# Fitting antibody loops to the helical face of a DUF4359 protein

The starting design is an antibody Fv, a pair of VH and VL domains, and the model cannot say with confidence where it sits on its target, a DUF4359 domain-containing protein from Pseudomonadota. Every structure and binding effect described here is predicted, and none has been measured.

Target: MKWIVLLLIIAGVAGYFTRPEEAVMREAANAVLSDPQSVSEGFESVATTLAGDRAYDNYYVAAKYNVTLDNQPVVTCWGAFTQVQCNRAADTRTGG

Starting design: VH: QVQLQESGPGLVAPSQSLSITCTVSGFSLTSSYINWVRQPPGKGLEWLGMIAKSGKTYYNSALKSRLSISKDNSKSQVFLKMNSLHTDDTARYYCARLDPYTMDYWGQGTTLTVSS VL: DIVLTQSPASLSASVGETVTITCRASGNIYNFLAWYQQKQGKSPQLLVYSAKYLADGVPSRFSGSGSGTQYSLKINSLQPEDFGSYYCQHYYSRPITFGGGTKLEIK

Predicted structure:
């Protein structure tokens, strides 16, 4: 029983110190924005870099980095244990 | 059939103010971002500012104290105002739509000459 | 502010030749780069966005490439309608800035 508690403490400490920083997650989001897969994503990227909002949410052992334009999600990134994974939302301006 | 057309005074004296109107057709200002760009004679392009679909404005910091951008969605018009004109402000002034590319549609531009 | 340095400032070439124009940024712009063509007395027209994607209606003889601080525009098999000035532009941060331009003259 106390070995399980020790392992959880070690995992929590490791997660806390390996949580990606905002700058790392910002770079990952920028990489997604800079490589649009369509013409409409290209415009969305331009508008987002010039007029969008960015937020970094710290969940201690993980973090969320959210990029929005006009309160609609454009890129959402999650980071934990030095890893960052980003997803680009479908561009609703084109109906899809 | 997207069109943008600039109209302005042509000739203005130093220290006075400029007002240029961009009239758009073929799209709605409620769904588009409009940029203002100028080009001095024989020189390159300079970004002045942008008005978002929401009406929020963004300016080139070097010119921010002298610039004002506004729009009237119902009239399909965007306005550029600039105070305290200098001869260095002599240029062709463009409005350009930011959609779906960076600046994908430009007006023909209107020439402003600032001279005594 | 990000400064874009274009080279060459002017270029003469014959129809059918291939030319390359370069744009160097003073800092990483992460492929937030566009290329414009401006013919004498006309407004600029978008050619390339995000460093490498062609705008609608742009002939495939145009291509963009590069990353980081180094970008280029290549025109294969130059046509008479391609003469004019070419500008790079970044949209990584405010203010938006343009390169100084490259004047392309057809022999």
């Amino acid at each position: 029983m106390k070995w399980i508690v020790l392992l959880l403490i070690i995992a929590g400490v490791a997660g806390y110190f390996t949580r990606p920083e905002e700058a790392v997650m910002r770079e990952a989001a920028n990489a997604v924005l800079s490589d649009p897969q369509s013409v409409s994503e290209g415009f969305e990227s331009v508008a987002t870099t010039l007029a969008g909002d960015r937020a970094y949410d710290n969940y201690y052992v993980a973090a969320k980095y959210n990029v929005t334009l006009d309160n609609q999600p454009v890129v959402t990134c999650w980071g934990a244990f030095t890893q960052v994974q980003c997803n680009r939302a479908a561009d609703t301006r084109t109906g899809g | 059939q997207v069109q943008l057309q600039e109209s302005g005074p042509g000739l203005v004296a130093p220290s006075q103010s400029l007002s240029i109107t961009c009239t758009v057709s073929g799209f709605s200002l409620t769904s588009s971002y409009i940029n203002w760009v100028r080009q001095p004679p024989g020189k390159g392009l300079e970004w002045l500012g942008m008005i978002a679909k929401s009406g929020k404005t963004y300016y080139n910091s070097a010119l921010k104290s002298r610039l004002s951008i506004s729009k009237d969605n119902s009239k399909s018009q965007v306005f550029l105002k600039m105070n305290s004109l200098h001869t260095d402000d002599t240029a062709r002034y463009y409005c350009a739509r930011l959609d779906p590319y960076t600046m994908d549609y430009w007006g023909q531009g209107t020439t402003l000459t600032v001279s005594s | 502010d990000i400064v874009l340095t274009q080279s060459p400032a002017s270029l003469s070439a014959s129809v059918g030749e291939t030319v390359t124009i370069t744009c160097r940024a003073s800092g990483n712009i992460y492929n937030f780069l566009a290329w414009y063509q401006q013919k004498q007395g006309k407004s600029p027209q978008l050619l390339v966005y995000s460093a490498k994607y062609l705008a609608d209606g742009v002939p495939s003889r145009f291509s963009g490439s590069g990353s980081g601080t180094q970008y280029s525009l290549k025109i294969n098999s130059l046509q008479p309608e391609d003469f004019g000035s070419y500008y790079c532009q970044h949209y990584y941060s405010r203010p938006i800035t343009f390169g100084g331009g490259t004047k392309l003259e057809i022999k």

Residues are numbered sequentially along each chain, not by an antibody scheme. Binder residues carry a VH or VL label, and all others belong to the target. Each trial makes its swaps on the incumbent, the best design so far, and is judged against it.

## The VL aromatics and CDR-H3

Trial 1 makes VL Y53S/Y91F, and the result is less likely to bind, by the model. One swap removes an aromatic ring from CDR-L2, while the other takes only a hydroxyl from CDR-L3. Neither the start nor the variant is placed reliably, so contacts cannot explain the decline. The start remains the incumbent.

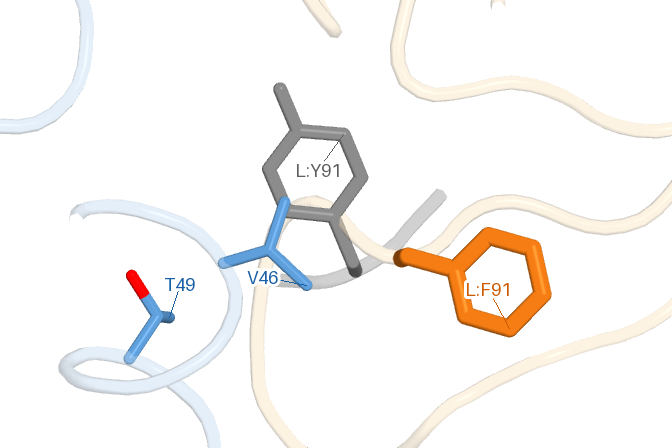
VL Y91F beside target Val46 and Thr49, with the old side chain in gray, the new one in orange and target residues in blue. Here and below, any dashes link polar atoms that lie close in one sampled model; some don't hold up in repeat predictions, and the text doesn't count them.

With VH P100S/VL S93G, in trial 2, the modelled interaction gets stronger, and a definite pose appears. In CDR-H3, VH Ser100 rests against the target's helical residues Val39, Gly42 and Phe43. In CDR-L3, VL Gly93 forms a backbone-to-backbone hydrogen bond with Thr49. Losing a proline and gaining a glycine both free the backbone, which may let these loops settle, though their effects cannot be separated. This becomes the incumbent.

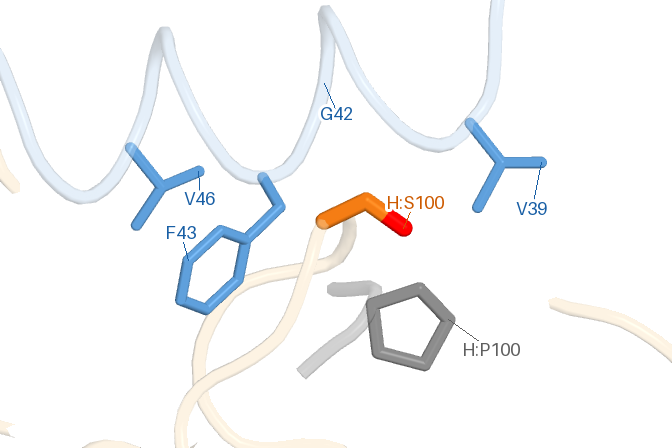
VH P100S near target Val39, Gly42, Phe43 and Val46, with the old binder laid onto the new pose.

Trial 3, VH K53S/T102I, gives a design that the model finds more likely to bind. VH position 53, in CDR-H2, has no lasting contact as either lysine or serine. In CDR-H3, VH Thr102 only grazes Val46, and the isoleucine grazes Leu50 too. A nonpolar side chain plausibly suits those neighbours, but such faint contacts explain little. Both swaps are carried forward.

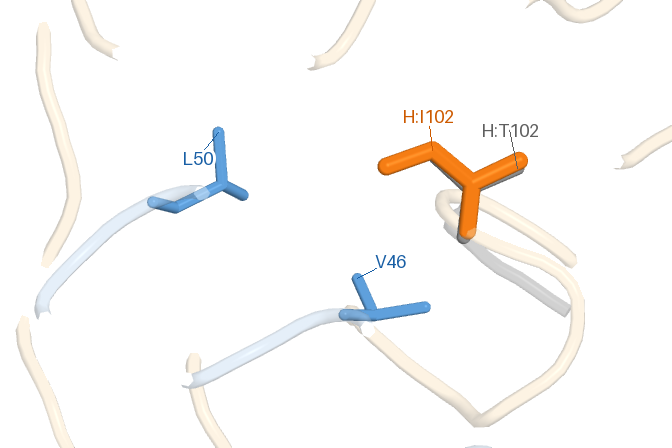
VH T102I beside target Val46 and Leu50.

## The hydrophobic patch and its polar rim

In trial 4, VH L98R/VL Y30T makes the modelled interaction far weaker. The incumbent's VH Leu98, in CDR-H3, lies against Val46 and Leu50, while VL Tyr30, in CDR-L1, covers Glu27 and Asn30. The variant has no dependable pose. Burying a charge among nonpolar side chains could be responsible, as could losing the broad tyrosine ring.

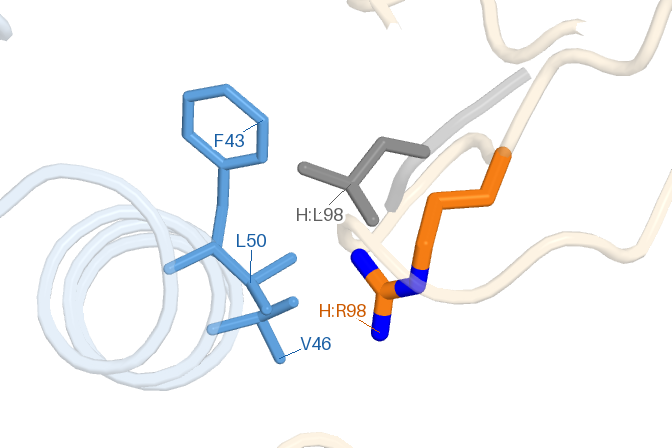
VH L98R near target Phe43, Val46 and Leu50, with the variant laid onto the earlier design's pose.

Trial 5 combines VH Y33R/VL G93D and is much less likely to bind, by the model. Before the swaps, VH Tyr33 in CDR-H1 leans on Phe43 and Ala47, and VL Gly93 bonds to Thr49. Afterwards the model cannot place the binder with confidence. Both swaps bring charge to spots that seem to rely on nonpolar packing or a close backbone approach.

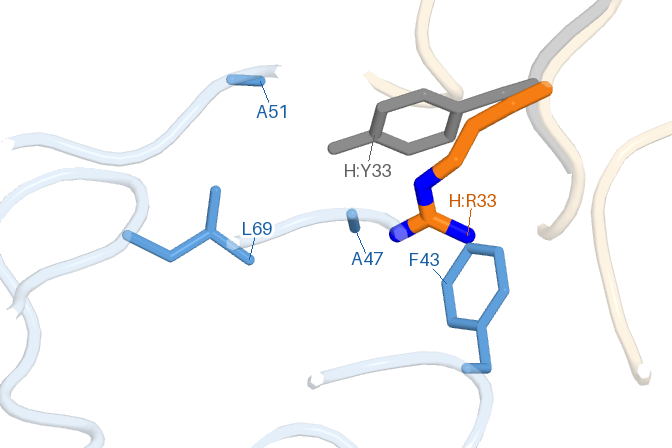
VH Y33R near target Phe43, Ala47, Ala51 and Leu69, with the variant superimposed on the earlier design's pose.

For VL Y30I/Y92F, trial 6, the modelled interaction gets much weaker. VL Ile30 still meets Asn30 but no longer reaches Glu27. In CDR-L3, VL Phe92 keeps its ring against Asn30 but lacks the hydroxyl, and the hydrogen bond to that residue disappears. This polar rim appears to reward tyrosine's combination of reach and hydrogen bonding.

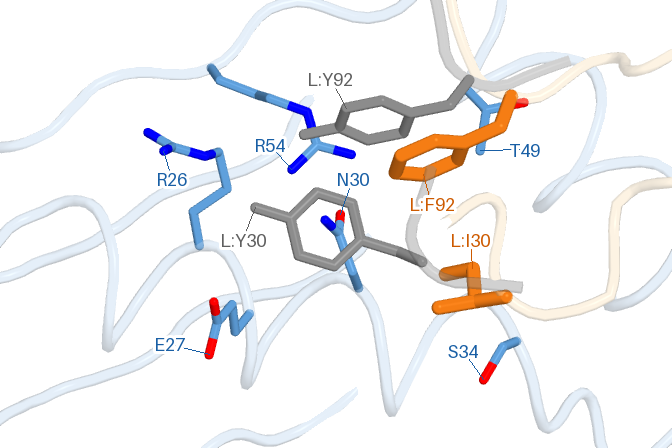
VL Y30I/Y92F among target Arg26, Glu27, Asn30, Ser34, Thr49 and Arg54.

Trial 7 tries VH Y33F/VL I96V, which the model rates less likely to bind. VH Phe33 retains Phe43 and Ala47, VL Val96 in CDR-L3 retains Leu50, and VH Ile102 even settles more firmly on Val46. Each swap trims a small group, a hydroxyl or a methyl, but the contacts offer no clear reason for the decline.

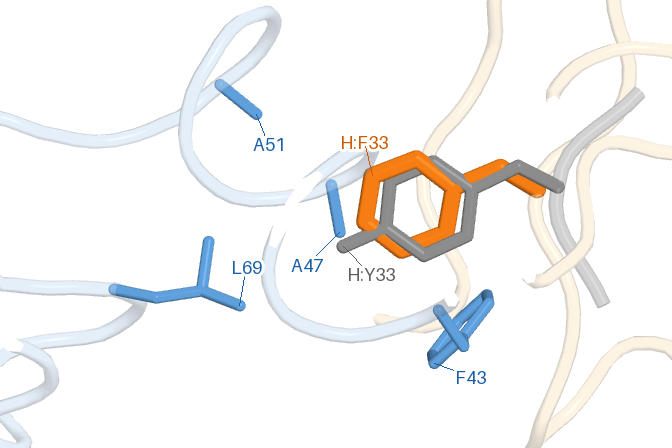
VH Y33F beside target Phe43, Ala47, Ala51 and Leu69.

Under trial 8's VH Y58L/S100Y, the modelled interaction weakens sharply. In the incumbent, VH Tyr58 of CDR-H2 touches Ala51, and VH Ser100 sits by Val39, Gly42 and Phe43. No convincing pose survives the swaps. A rigid ring may fit poorly at VH position 100, or the ring removed from VH position 58 may be needed.

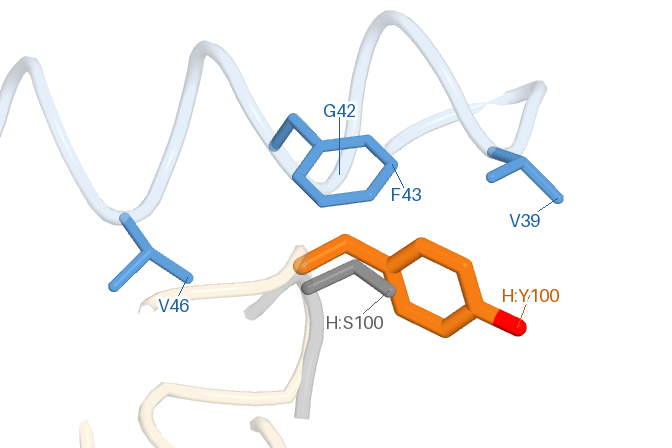
VH S100Y with target Val39, Gly42, Phe43 and Val46.

## CDR-L3 and CDR-H3 along the helices

Trial 9 introduces VH S31P/VL Y92Q and is less likely to bind, by the model. VH position 31, in CDR-H1, only brushes Phe43 either way. VL Gln92 gives up the tyrosine's packing and hydrogen bond with Asn30, merely skimming that residue and Thr49. Next door, VL Gly93 loses its bond to Thr49, suggesting that the ring helps position the loop.

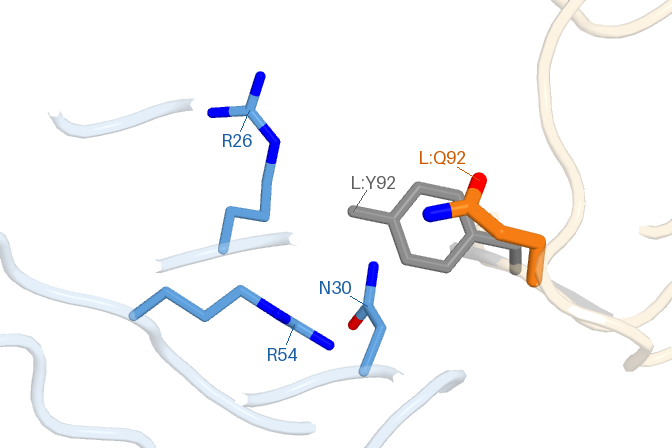
VL Y92Q near target Arg26, Asn30 and Arg54.

With VH S31N/VL G93S in trial 10, the modelled interaction gets weaker. VH Asn31 stays at the fringe of Phe43. Restoring serine at VL position 93 replaces the backbone bond with glancing contacts to Thr49 and Leu50, perhaps because the bond needs a conformation that glycine adopts more easily. A new hydrogen bond from VH Tyr58 to the backbone of Ala51 does not make up the difference.

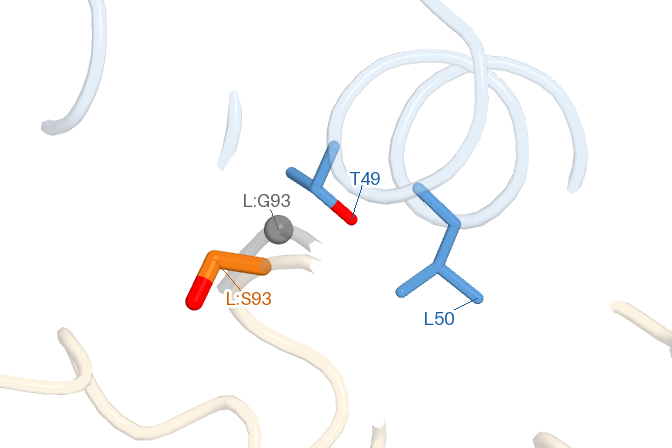
VL G93S beside target Thr49 and Leu50.

Trial 11, VH S100R/VL G93Y, comes out far less likely to bind in the model. VH Arg100 keeps Val39 and Gly42 but lets go of Phe43. VL Tyr93, despite its size, hardly meets Thr49, and the backbone bond is gone. Both loops lose something, so this trial alone cannot apportion the damage.

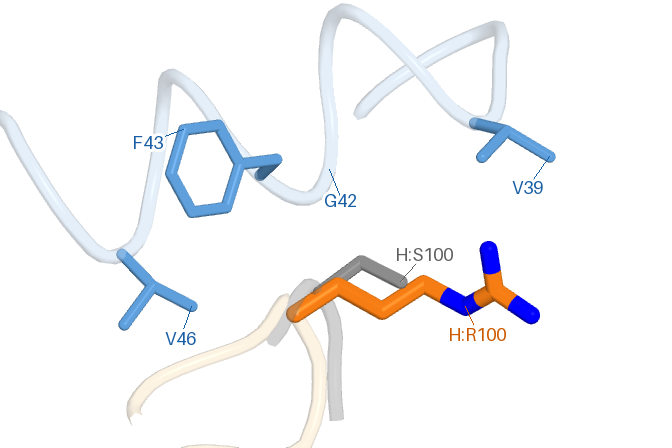
VH S100R with target Val39, Gly42, Phe43 and Val46.

In trial 12, VL Y92R/G93R leaves the modelled interaction much weaker. The swaps replace the residues that hydrogen-bond to Asn30 and Thr49, and the binder's position becomes uncertain. Two adjacent positive charges may also be unwelcome near the target's Arg26 and Arg54. The design from trial 3 is still the incumbent.

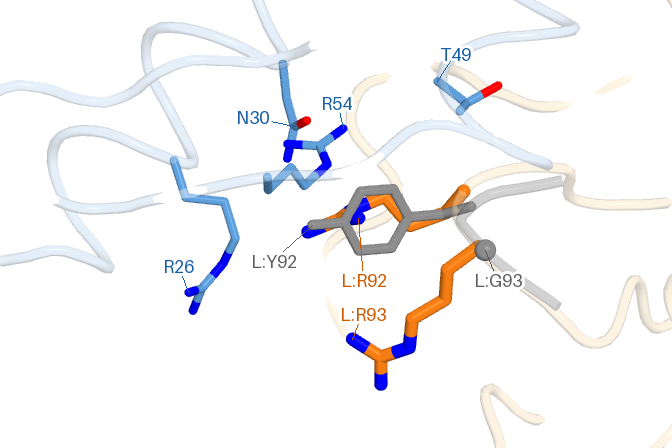
VL Y92R/G93R near target Arg26, Asn30, Thr49 and Arg54.

Trial 13 makes VH L98I/S100R, and the modelled interaction gets stronger. Where VH Leu98 meets Val46 and Leu50, the isoleucine meets Phe43 and Val46. VH Arg100 holds only Val39 of the serine's three partners. The differently branched isoleucine may take over at Phe43, although neither swap is tested alone. Since arginine is acceptable here, VL G93Y looks the likelier culprit in trial 11. This design becomes the incumbent.

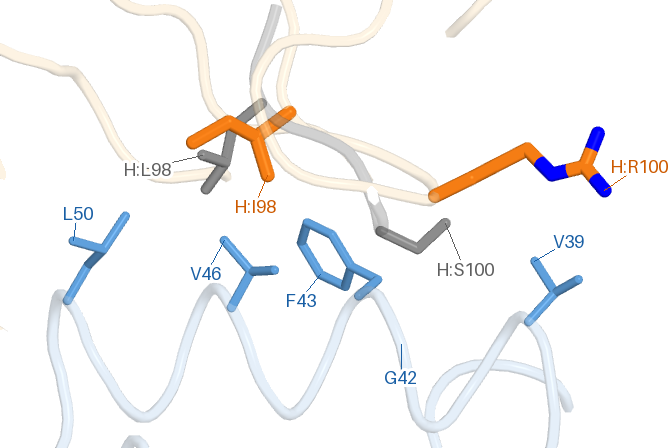
VH L98I/S100R against target Val39, Gly42, Phe43, Val46 and Leu50.

## Around Phe43, Val46 and Thr49

Trial 14 pairs VH Y33F/VL Y91N and is much less likely to bind, by the model. The ring at VH position 33 shifts from Phe43 and Ala47 to Ala47 and Ala51. VL Asn91 keeps the tyrosine's Val46 contact and backbone bond to Thr49, and adds Leu50.

The effects spread. VH Ile98 leaves Val46, VL Phe32 trades Asn30 for Ser45, and VL Tyr53 loses a hydrogen bond to Asp35 as VL Tyr30 gains one to Glu27. The whole binder seems to sit differently.

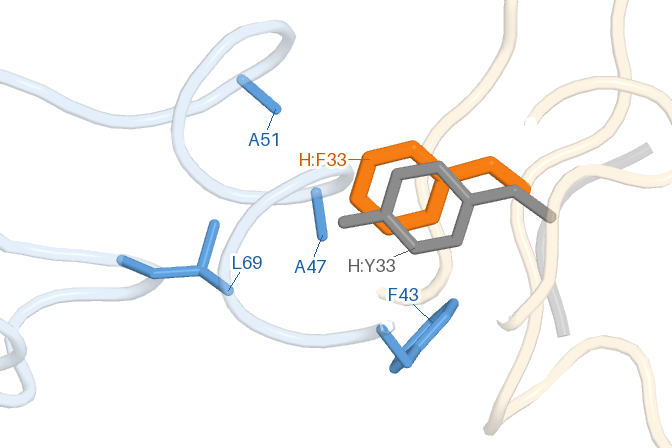
VH Y33F with target Phe43, Ala47, Ala51 and Leu69.

After VH R100Y/VL G93S, trial 15, the modelled interaction is far weaker. VH Tyr100 touches Val39 just as the arginine does. VL Ser93 again forfeits the Thr49 bond and only brushes Thr49 and Leu50, though VL Arg94 gains packing against Leu50. The drop is steeper than in trial 10, so the tyrosine may add a cost that its contacts do not reveal.

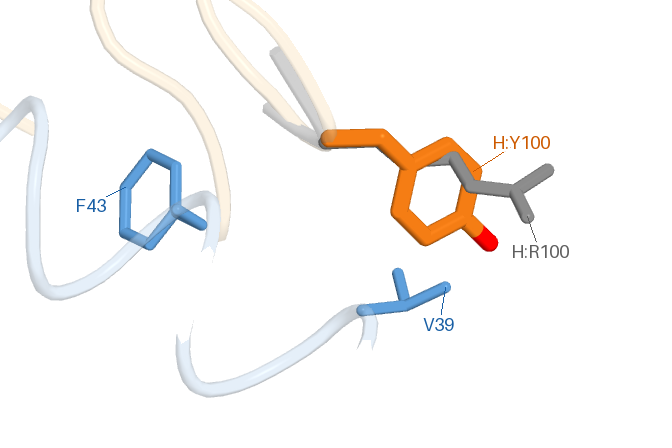
VH R100Y beside target Val39 and Phe43.

Trial 16 brings in VL N31E/Y91D, and the model finds binding far less likely. In CDR-L1, VL Glu31 loses the asparagine's faint touch on Ser34. VL Asp91 keeps the backbone bond to Thr49 but moves from Val46 to Leu50, probably a poor neighbour for a carboxylate. As in trial 14, VL Phe32 slides from Asn30 to Ser45 and VL Tyr53 releases Asp35. Added packing by VH Tyr101 on Gly42 and VL Arg94 on Leu50 does not compensate.

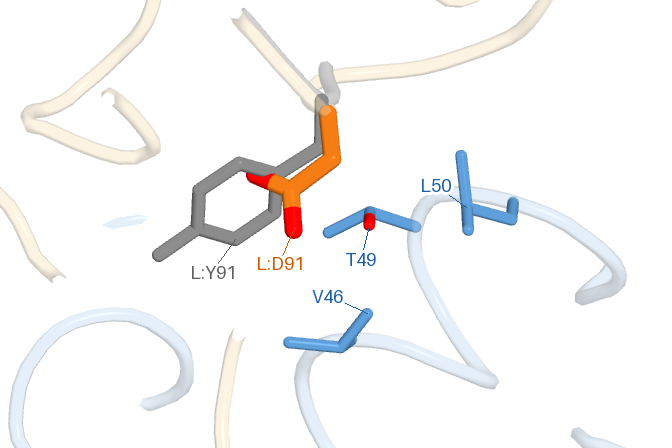
VL Y91D near target Val46, Thr49 and Leu50.

With VH Y58D/D99I, in trial 17, the modelled interaction gets much weaker. VH Asp58 loses the tyrosine's hold on Ala51 and finds no steady replacement. In CDR-H3, VH Asp99 lightly touches Phe43 and the target's Arg93, whereas the isoleucine skims Phe43 and Val46. Lost ring packing, and possibly a lost charge attraction, seem to outweigh two gains: VH Tyr101 against Pro36 and a VL Tyr30 hydrogen bond to Arg26.

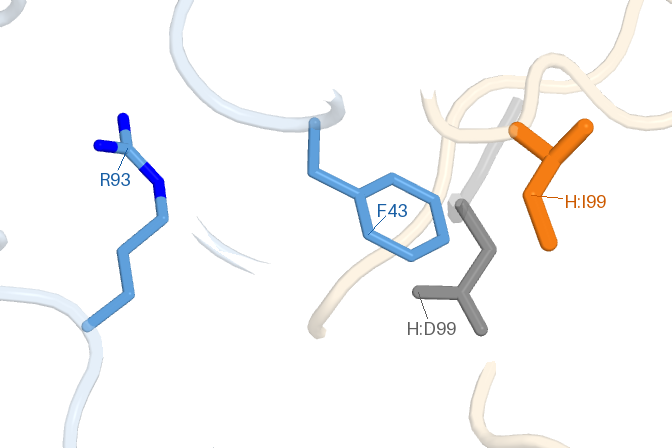
VH D99I beside target Phe43 and Arg93.

Trial 18, VH I98W/VL Y92H, is far less likely to bind, by the model. The incumbent's VH Ile98 nestles against Phe43 and Val46 and its VL Tyr92 bonds to Asn30, but the variant cannot be placed reliably. Tryptophan may be too bulky for the first site, and histidine too short for the second.

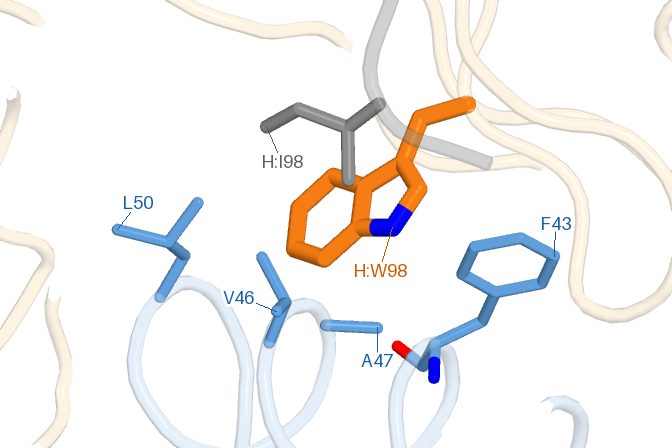
VH I98W with target Phe43, Val46, Ala47 and Leu50.

## The whole interface

The best design is the one from trial 13, carrying VH K53S/L98I/P100R/T102I and VL S93G. By the model it is far more likely to bind than the start, although confidence in its interface is only moderate.

Final design: VH: QVQLQESGPGLVAPSQSLSITCTVSGFSLTSSYINWVRQPPGKGLEWLGMIASSGKTYYNSALKSRLSISKDNSKSQVFLKMNSLHTDDTARYYCARIDRYIMDYWGQGTTLTVSS VL: DIVLTQSPASLSASVGETVTITCRASGNIYNFLAWYQQKQGKSPQLLVYSAKYLADGVPSRFSGSGSGTQYSLKINSLQPEDFGSYYCQHYYGRPITFGGGTKLEIK

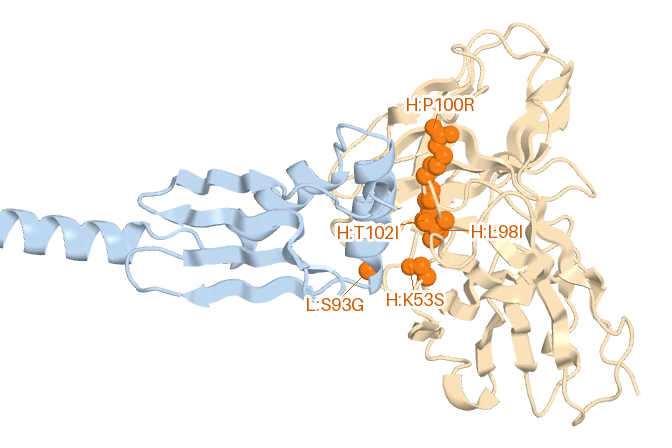
The whole final complex, with the target in pale blue, the binder in pale orange and side chains that differ from the start as orange spheres.

The predictions favor nonpolar and aromatic cover for the target's hydrophobic helical face. VH Ile98 supplies a medium-sized branched side chain at Phe43 and Val46, VH Tyr33 covers Phe43 and Ala47, and VH Tyr58 covers Ala51. VL Tyr91 lies on Val46, while VH Met50 and VL Ile96 share Leu50. Beside Val39, VH position 100 accepts serine or, alongside VH Ile98, arginine.

They also favor glycine at VL position 93, whose backbone bonds to Thr49, as does that of VL Tyr91. The polar rim around Asn30 is best served by the rings of VL Tyr30, VL Phe32 and VL Tyr92, the last with its hydroxyl intact. Hydrogen bonds from VL Tyr53 to Asp35 and from VL Arg94 to the Leu50 backbone complete the interface, along with a salt bridge from VH Lys56 to Asp70.

Because the swaps come in pairs, advice on any one position is an inference. Within that limit, the predictions favor keeping the interface tyrosines and avoiding any side chain at VL position 93, large rings at VH positions 98 and 100, and charge at VH positions 33, 58 and 98 or VL positions 91 and 92.